Tuning an antibody against a DUF2442 protein

The target is a DUF2442 domain-containing protein, and the sequence used here may be just one domain of it. The binder is an antibody Fv, the paired variable domains of a heavy and a light chain.

Target sequence: MDHAPILVHRIAPTGGRRVVIRIRGVDTVLGVAFSDQDLIEFLRRLDVPGPEDLVLGDSEVIAWQGGKPHVYEERDDV

Starting binder: VH: EVQLEESGPELVKPGASVKISCKASGYDYELRAMNWLRQKPGQGLEWIGWVLDGVSNLNEKFKDKATLTADTSSSIVYMHLSSLTSDDNAVYFCTRAEYEEGRAYWGEGTLLTVSS VL: DILMTQTPLSLPVSLGDQASISCRSSQSLLDSRGDNQLEWYLQKPGQSPTLLIYKASNRASGVPDRFSGSGSGTDFTLKISRVEAEDLGVYYCFQKLKTPLTFGAGTKLEVK

Predicted complex (target, then binder):
Amino acid sequence: MDHAPILVHRIAPTGGRRVVIRIRGVDTVLGVAFSDQDLIEFLRRLDVPGPEDLVLGDSEVIAWQGGKPHVYEERDDV
Amino acid sequence: EVQLEESGPELVKPGASVKISCKASGYDYELRAMNWLRQKPGQGLEWIGWVLDGVSNLNEKFKDKATLTADTSSSIVYMHLSSLTSDDNAVYFCTRAEYEEGRAYWGEGTLLTVSS
Amino acid sequence: DILMTQTPLSLPVSLGDQASISCRSSQSLLDSRGDNQLEWYLQKPGQSPTLLIYKASNRASGVPDRFSGSGSGTDFTLKISRVEAEDLGVYYCFQKLKTPLTFGAGTKLEVK
Repeated sequence: MDHAPILVHRIAPTGGRRVVIRIRGVDTVLGVAFSDQDLIEFLRRLDVPGPEDLVLGDSEVIAWQGGKPHVYEERDDV
Repeated sequence: EVQLEESGPELVKPGASVKISCKASGYDYELRAMNWLRQKPGQGLEWIGWVLDGVSNLNEKFKDKATLTADTSSSIVYMHLSSLTSDDNAVYFCTRAEYEEGRAYWGEGTLLTVSS
Repeated sequence: DILMTQTPLSLPVSLGDQASISCRSSQSLLDSRGDNQLEWYLQKPGQSPTLLIYKASNRASGVPDRFSGSGSGTDFTLKISRVEAEDLGVYYCFQKLKTPLTFGAGTKLEVK
């Protein structure tokens, strides 16, 4: 019934976003992504099919928690 | 070397449900996505979906037919098929890729026969 | 969905001949790394498919060098330089770039 998505946390104070799989309230950390390419590579290492399409196509399998999707650093020029 | 062991053949009546299992074994048991496919008699291969722990993704064609789950601690993945009809007669395969190593492991297949 | 078109659907050969199987995809299979997400499988009667070629041109472990894959983007070819009896069966191309993952209809390699 309920399939937990892959979670991309808000941008960390040190930059980047933690990427986790949450199961029964326990987070398994896949890594810290600084770009879409990093996120895609985390999924490739797990042999997730079509990882580029999932990330770049905004698949519902990926839940972006806070901030805008595909943004990994705060903008300082504003 | 990874080996995939599927549950045995199933003979069921129309309208029933079935749960097929696939257990991964061998030295390398890293967490990786597992896929399910089917092959109807004398026909080609269809992809059903993948499961990675609590995350799954289904071919839209199977959204109301199949549910994929995993017990990661025992290295078993499951496929639940519901509301079975003779259209579901097929061999069901589980498979696991090793992306960078150019390897693919396949279960031996589970024959499902839905008979009246 | 990415449509995979194999030709021919049936390929009768004499043992020792060269065989050539074509696969065409409705979309490019190149990923952002420049890898073609295209695989070739052989399925012998009563068996599970076995991987022959991955990333369009790389032979899987244990696959004889008489098998070679080529092509890029949307047009791919599998060649068998000298067909042996153990090579008979159905060959499938398979794309893993985009879900739903899709196969060609298969090419049955059989003796004339």

Residues are numbered sequentially along each chain, not by an antibody scheme. Binder residues are marked heavy or light, and unmarked ones belong to the target. The site centers on the stretch from Arg44 to Leu54, where a loop joins two helical segments. It also takes in the N-terminal region, the strand around Ile21, and Val61.

All structures and binding outcomes here are computational predictions, and none has been measured. Each mutant is built from and compared with the incumbent, the best design so far.

Light D31S+L101V is a poorer predicted binder than the starting design. Light Asp31 forms a salt bridge with Arg44 while sitting near the like-charged Glu52; serine gives up the bridge and only grazes Glu52. Light Val101 still rests against Pro49, but the backbone hydrogen bond from heavy Gly54 to Ala4 disappears. The cost cannot be assigned to either substitution.

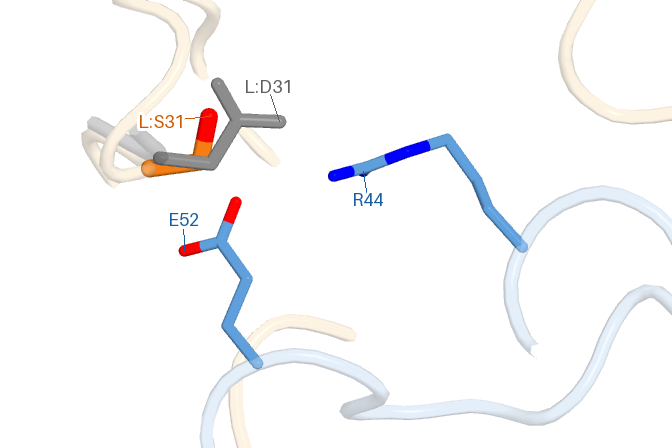
Light D31S near Arg44 and Glu52, with the old side chain in gray, the new one in orange and target residues in blue. These views use one predicted model apiece and draw its polar contacts as dashes; a bond that most other predictions lack is treated as absent in the text.

Heavy Y99D + light D31N leaves predicted binding about the same. Heavy position 99 loses its backbone hydrogen bond to Asp47, while heavy Arg32 gains contacts along Arg45 to Asp47. Light Asn31 also gives up the Arg44 salt bridge, so that loss alone probably does not explain the previous result.

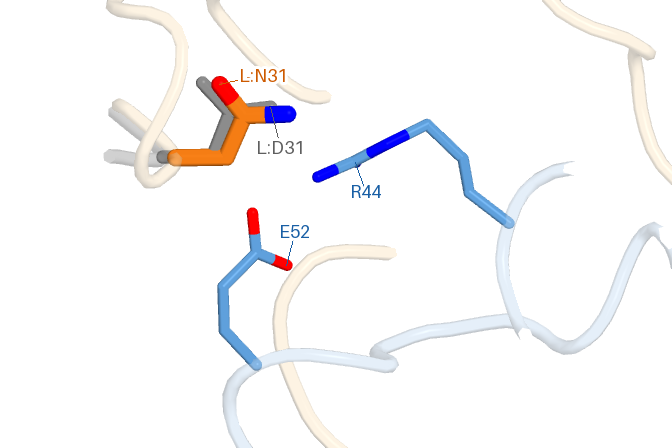
Light D31N with Arg44 and Glu52.

With light S32V+R33E, predicted affinity decreases. Light Glu33 looks attractive, replacing a like-charge pairing with a salt bridge to Arg44 and adding a hydrogen bond to Gln37. Light Val32 keeps the backbone bond to Glu52 but lacks serine's hydrogen-bonding hydroxyl. The contacts do not clearly explain the drop.

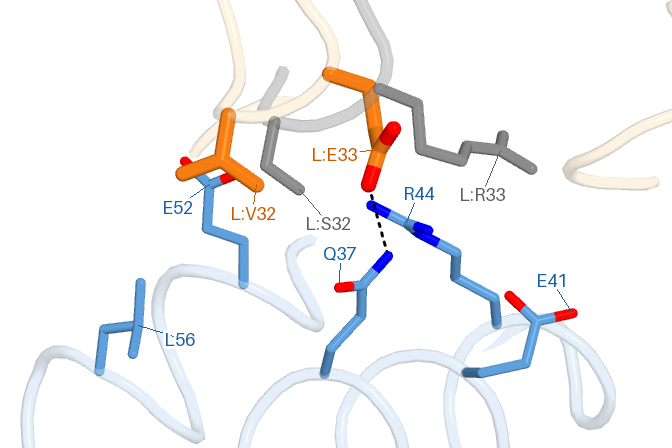
Light R33E and S32V among Gln37, Glu41, Arg44, Glu52 and Leu56.

Heavy S56T+A97S makes little difference to predicted binding. Heavy Thr56 drops serine's hydrogen bond to His3, and heavy Ser97 only brushes Asp47, where alanine fits closely. Neither contact seems essential.

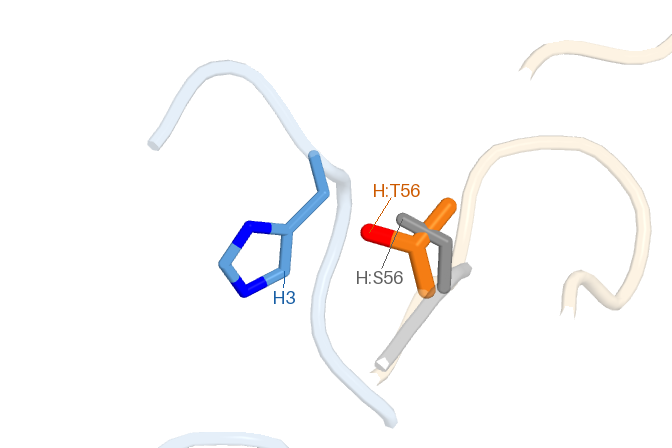
Heavy S56T beside His3.

Predicted affinity holds steady with light S32Y+K98N. Light Tyr32 keeps the backbone bond to Glu52 and lays its ring against Gln37, Ile40 and Glu52, while light Asn98 meets Asp53 as lysine does. Serine's own bond to Glu52 is evidently replaceable, but the extra packing brings no net gain.

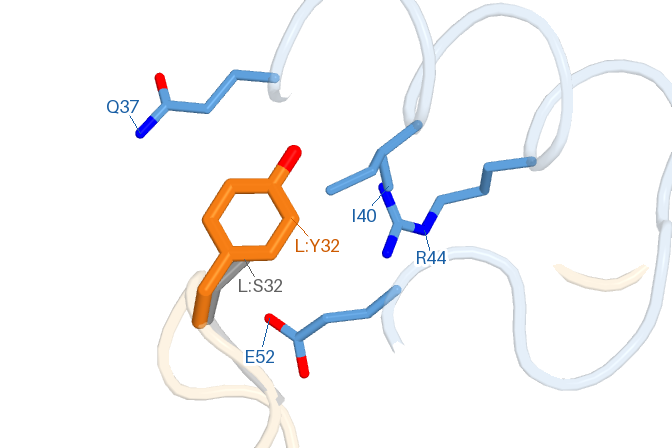
Light S32Y with Gln37, Ile40, Arg44 and Glu52.

Heavy L52R+Y99P is a far poorer predicted binder. Heavy Leu52 nestles against Ile21 and Leu46, and arginine keeps only Leu46. Heavy Pro99 loses the backbone bond to Asp47, and heavy Ala33 comes away from Val48. A charge in this hydrophobic patch is a plausible culprit, though proline may also distort CDR-H3.

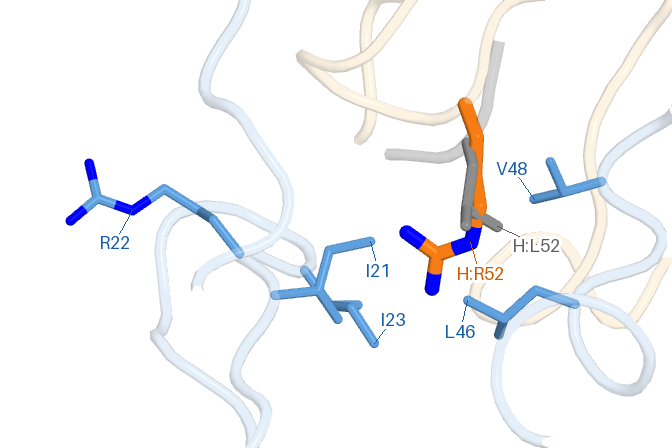
Heavy L52R among Ile21, Arg22, Ile23, Leu46 and Val48.

For heavy A97S alone, predicted binding is essentially unchanged. Contact with Asp47 loosens again, suggesting that alanine's methyl group contributes little there.

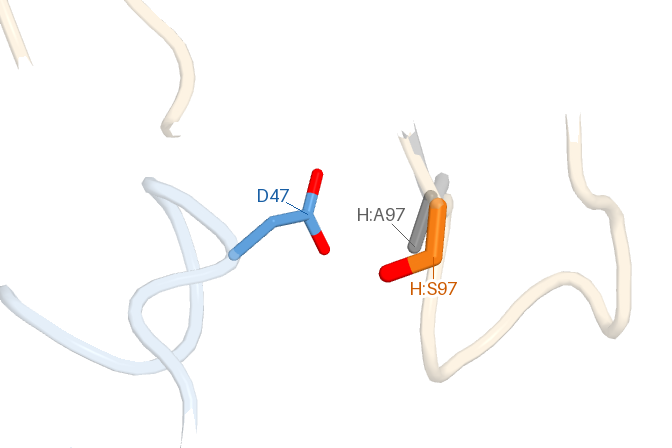
Heavy A97S next to Asp47.

Heavy N57V+Y99E also leaves predicted affinity about level. Heavy Val57 and heavy Trp50 ease away from Val61, and heavy Glu99 loses the backbone bond to Asp47. Both acidic replacements at heavy 99 have been tolerated, so that bond appears dispensable.

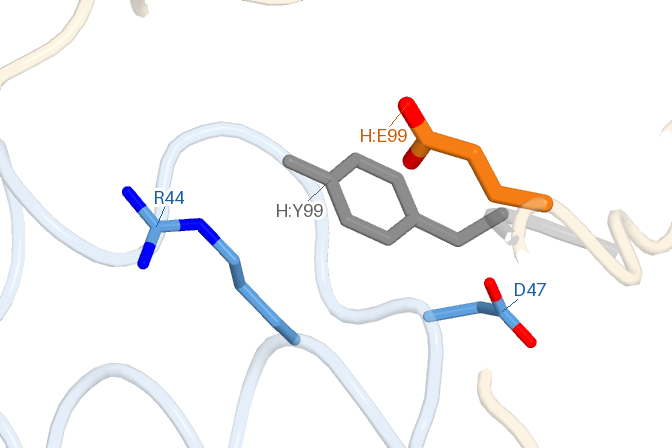
Heavy Y99E with Arg44 and Asp47.

With heavy A33Y, predicted affinity decreases sharply. Heavy Ala33 makes a backbone-to-backbone hydrogen bond with Leu46 and tucks against Val48. Tyrosine gives these up to lean on Asp47 and Pro49, and the heavy chain's backbone bonds to Ala4 and Asp47 also vanish. The ring is probably too large to let the backbones meet, unsettling the wider interface.

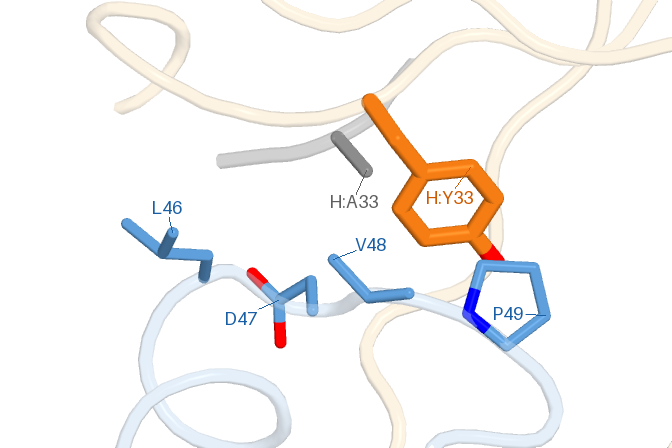
Heavy A33Y against Leu46, Asp47, Val48 and Pro49.

Heavy A97N has no appreciable effect on predicted binding. Like serine, asparagine makes only glancing contact with Asp47, so this position seems to accept modest polar side chains without benefiting.

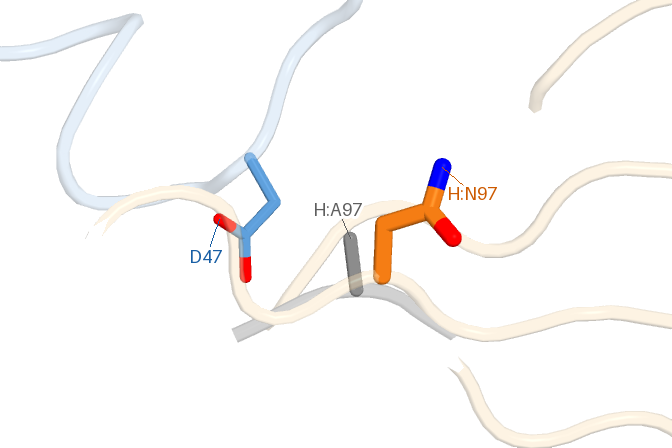
Heavy A97N next to Asp47.

Predicted binding is reduced by heavy L31A+L52F. Heavy position 31 lies at the fringe of Leu46 before and after, and heavy Phe52 touches Ile21 and Leu46 just as leucine does. The contacts offer no explanation, although a rigid ring may fit this patch less well. The starting design is still the incumbent.

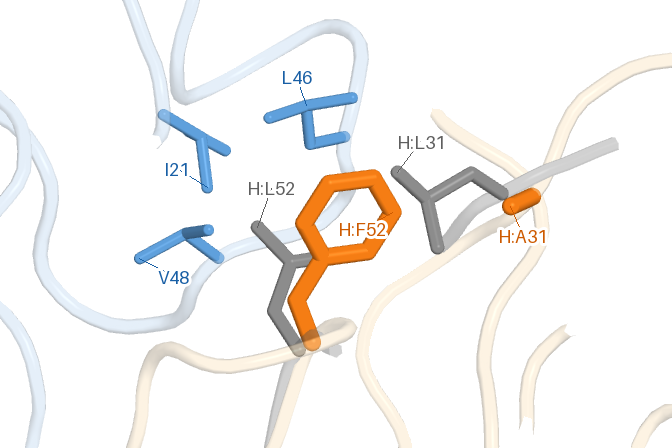
Heavy L52F and L31A with Ile21, Leu46 and Val48.

With heavy G54E, predicted affinity increases. Glutamate preserves glycine's backbone bond to Ala4 and adds a side chain that lies against Arg22, where a negative charge should be welcome, though no salt bridge is modelled. Heavy Asp53 gains a hydrogen bond to the Arg24 backbone, while heavy Leu31 settles onto Ile23 and heavy Arg32 onto Leu46. The benefit may come from this generally closer fit. This mutant becomes the incumbent.

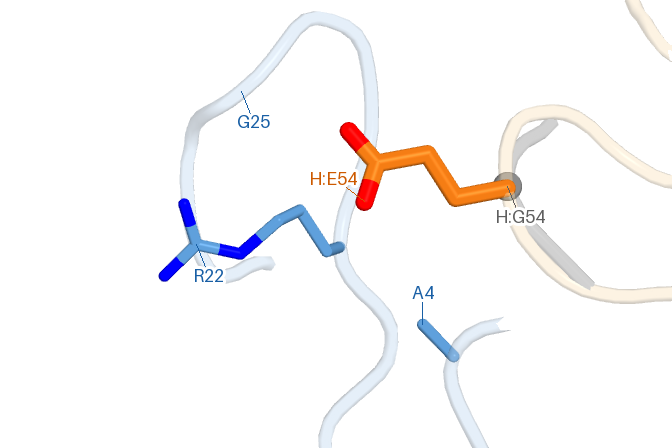
Heavy G54E with Ala4, Arg22 and Gly25.

Light K96L+T99Y is a better predicted binder than that incumbent. Light Lys96 only skims Gly50, whereas leucine at this position pairs with it backbone to backbone. Light Thr99 hardly reaches Pro49 and Asp53, but tyrosine covers Gly50, Asp53 and Leu54 and hydrogen-bonds to Asp53 and the Pro49 backbone. Its ring and hydroxyl seem suited to this partly nonpolar, partly polar surface.

Meanwhile, heavy Arg96 gains a salt bridge with Asp47, heavy Glu101 moves near that same negative charge, and heavy Tyr99 loses its backbone bond to it. The substitutions are not tested separately, so they share the credit. Both join heavy G54E in the new incumbent.

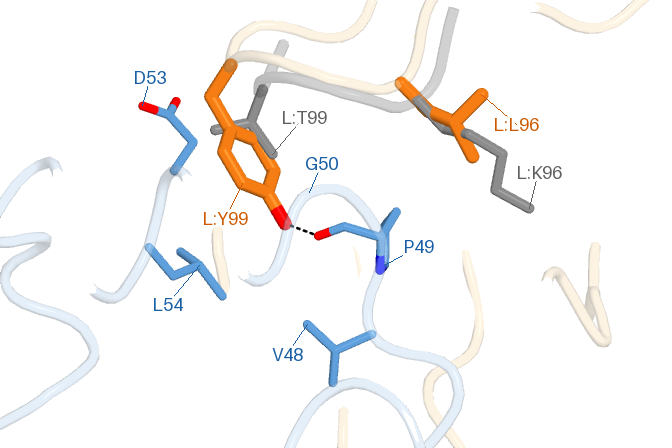
Light T99Y and K96L along Val48, Pro49, Gly50, Asp53 and Leu54.

Heavy S56T+E98D leaves predicted binding roughly where it is. In the incumbent, heavy Ser56 merely rests on His3, and threonine adds a hydrogen bond. Heavy Asp98 brings a like charge near Asp47 as heavy Glu101 withdraws, and heavy Glu54 slips off Arg22. These shifts may cancel.

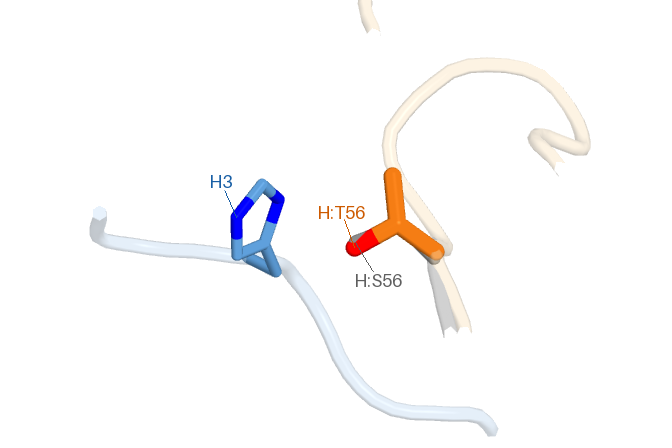
Heavy S56T beside His3.

Heavy R32H+S56T is about as good a predicted binder as the incumbent. Heavy Arg32 has a salt bridge to Asp47, a hydrogen bond to the Arg45 backbone and packing with Leu46. Histidine engages only Asp47, through a hydrogen bond and packing. Heavy Thr56 has just slight contact with His3, and heavy Glu100 loses a salt bridge to Arg44. A polar partner for Asp47 may be enough here.

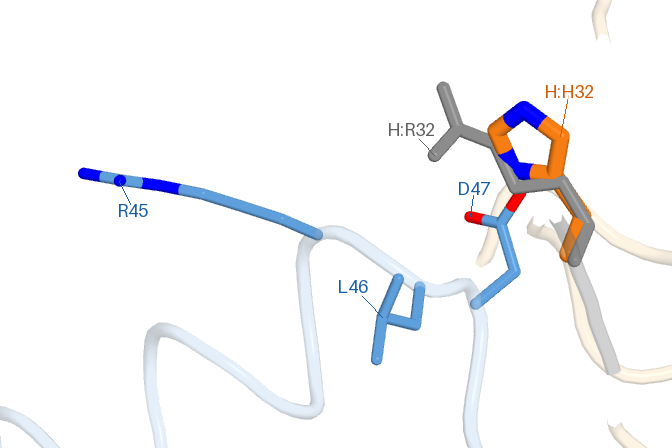
Heavy R32H with Arg45, Leu46 and Asp47.

With light L97F, predicted affinity is essentially unchanged. Leucine sits at the margin of Gly50 and Asp53, and the larger ring adds only a faint touch on Glu52. The salt bridge from heavy Arg96 to Asp47 is lost without evident cost.

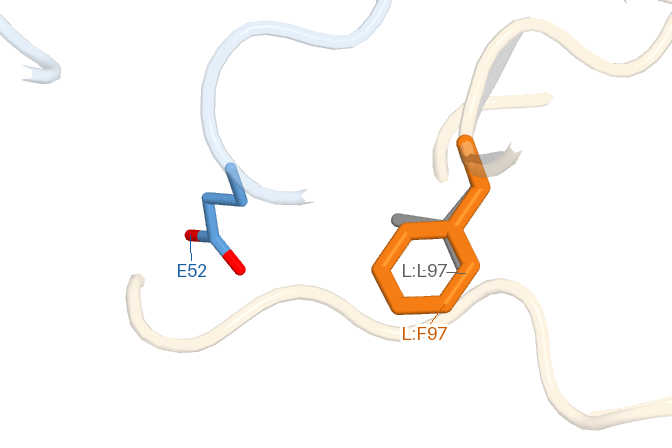
Light L97F near Glu52.

The best design overall carries heavy G54E + light K96L+T99Y. It is a far better predicted binder than the start, with a confidently modelled interface.

Final binder: VH: EVQLEESGPELVKPGASVKISCKASGYDYELRAMNWLRQKPGQGLEWIGWVLDEVSNLNEKFKDKATLTADTSSSIVYMHLSSLTSDDNAVYFCTRAEYEEGRAYWGEGTLLTVSS VL: DILMTQTPLSLPVSLGDQASISCRSSQSLLDSRGDNQLEWYLQKPGQSPTLLIYKASNRASGVPDRFSGSGSGTDFTLKISRVEAEDLGVYYCFQLLKYPLTFGAGTKLEVK

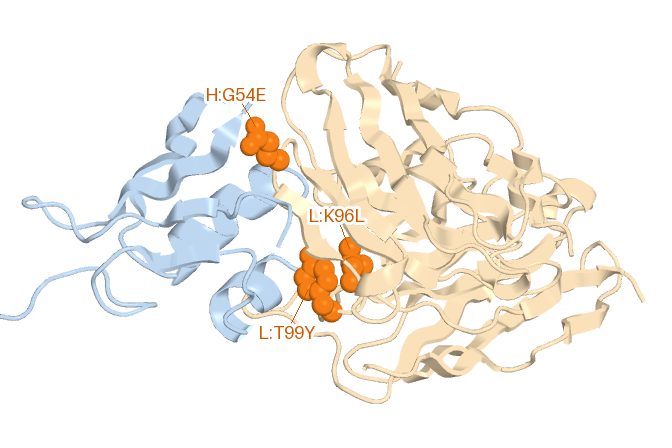
The final complex, with the target in pale blue, the binder in pale orange and side chains that differ from the start as orange spheres.

The predictions favor a binder that hugs the target's backbone and covers its hydrophobic patches. Heavy 33 should stay small, as alanine, to pair with Leu46 and fit against Val48. Heavy 52 does best as leucine against Ile21 and Leu46. Around them, unvaried heavy Trp50 covers Val48 and Pro49, and heavy Val55 covers Ile6 and Ile21.

The predicted gains come from extending that grip. Glutamate at heavy 54 keeps the Ala4 bond, reaches Arg22 and, in the final model, bonds to the Gly25 backbone. Light Leu96 and light Tyr99 together engage Pro49, Gly50, Asp53 and Leu54. Individual salt bridges to Arg44 and Asp47 seem less decisive, and heavy 32, 56, 57 and 97 and light 97 tolerate the replacements tried.

Above all, the predictions argue against a bulky ring at heavy 33, and against arginine at heavy 52 combined with proline at heavy 99. They also disfavor heavy L31A+L52F, light D31S+L101V and light S32V+R33E, the last a reminder that matching charges does not guarantee higher predicted affinity.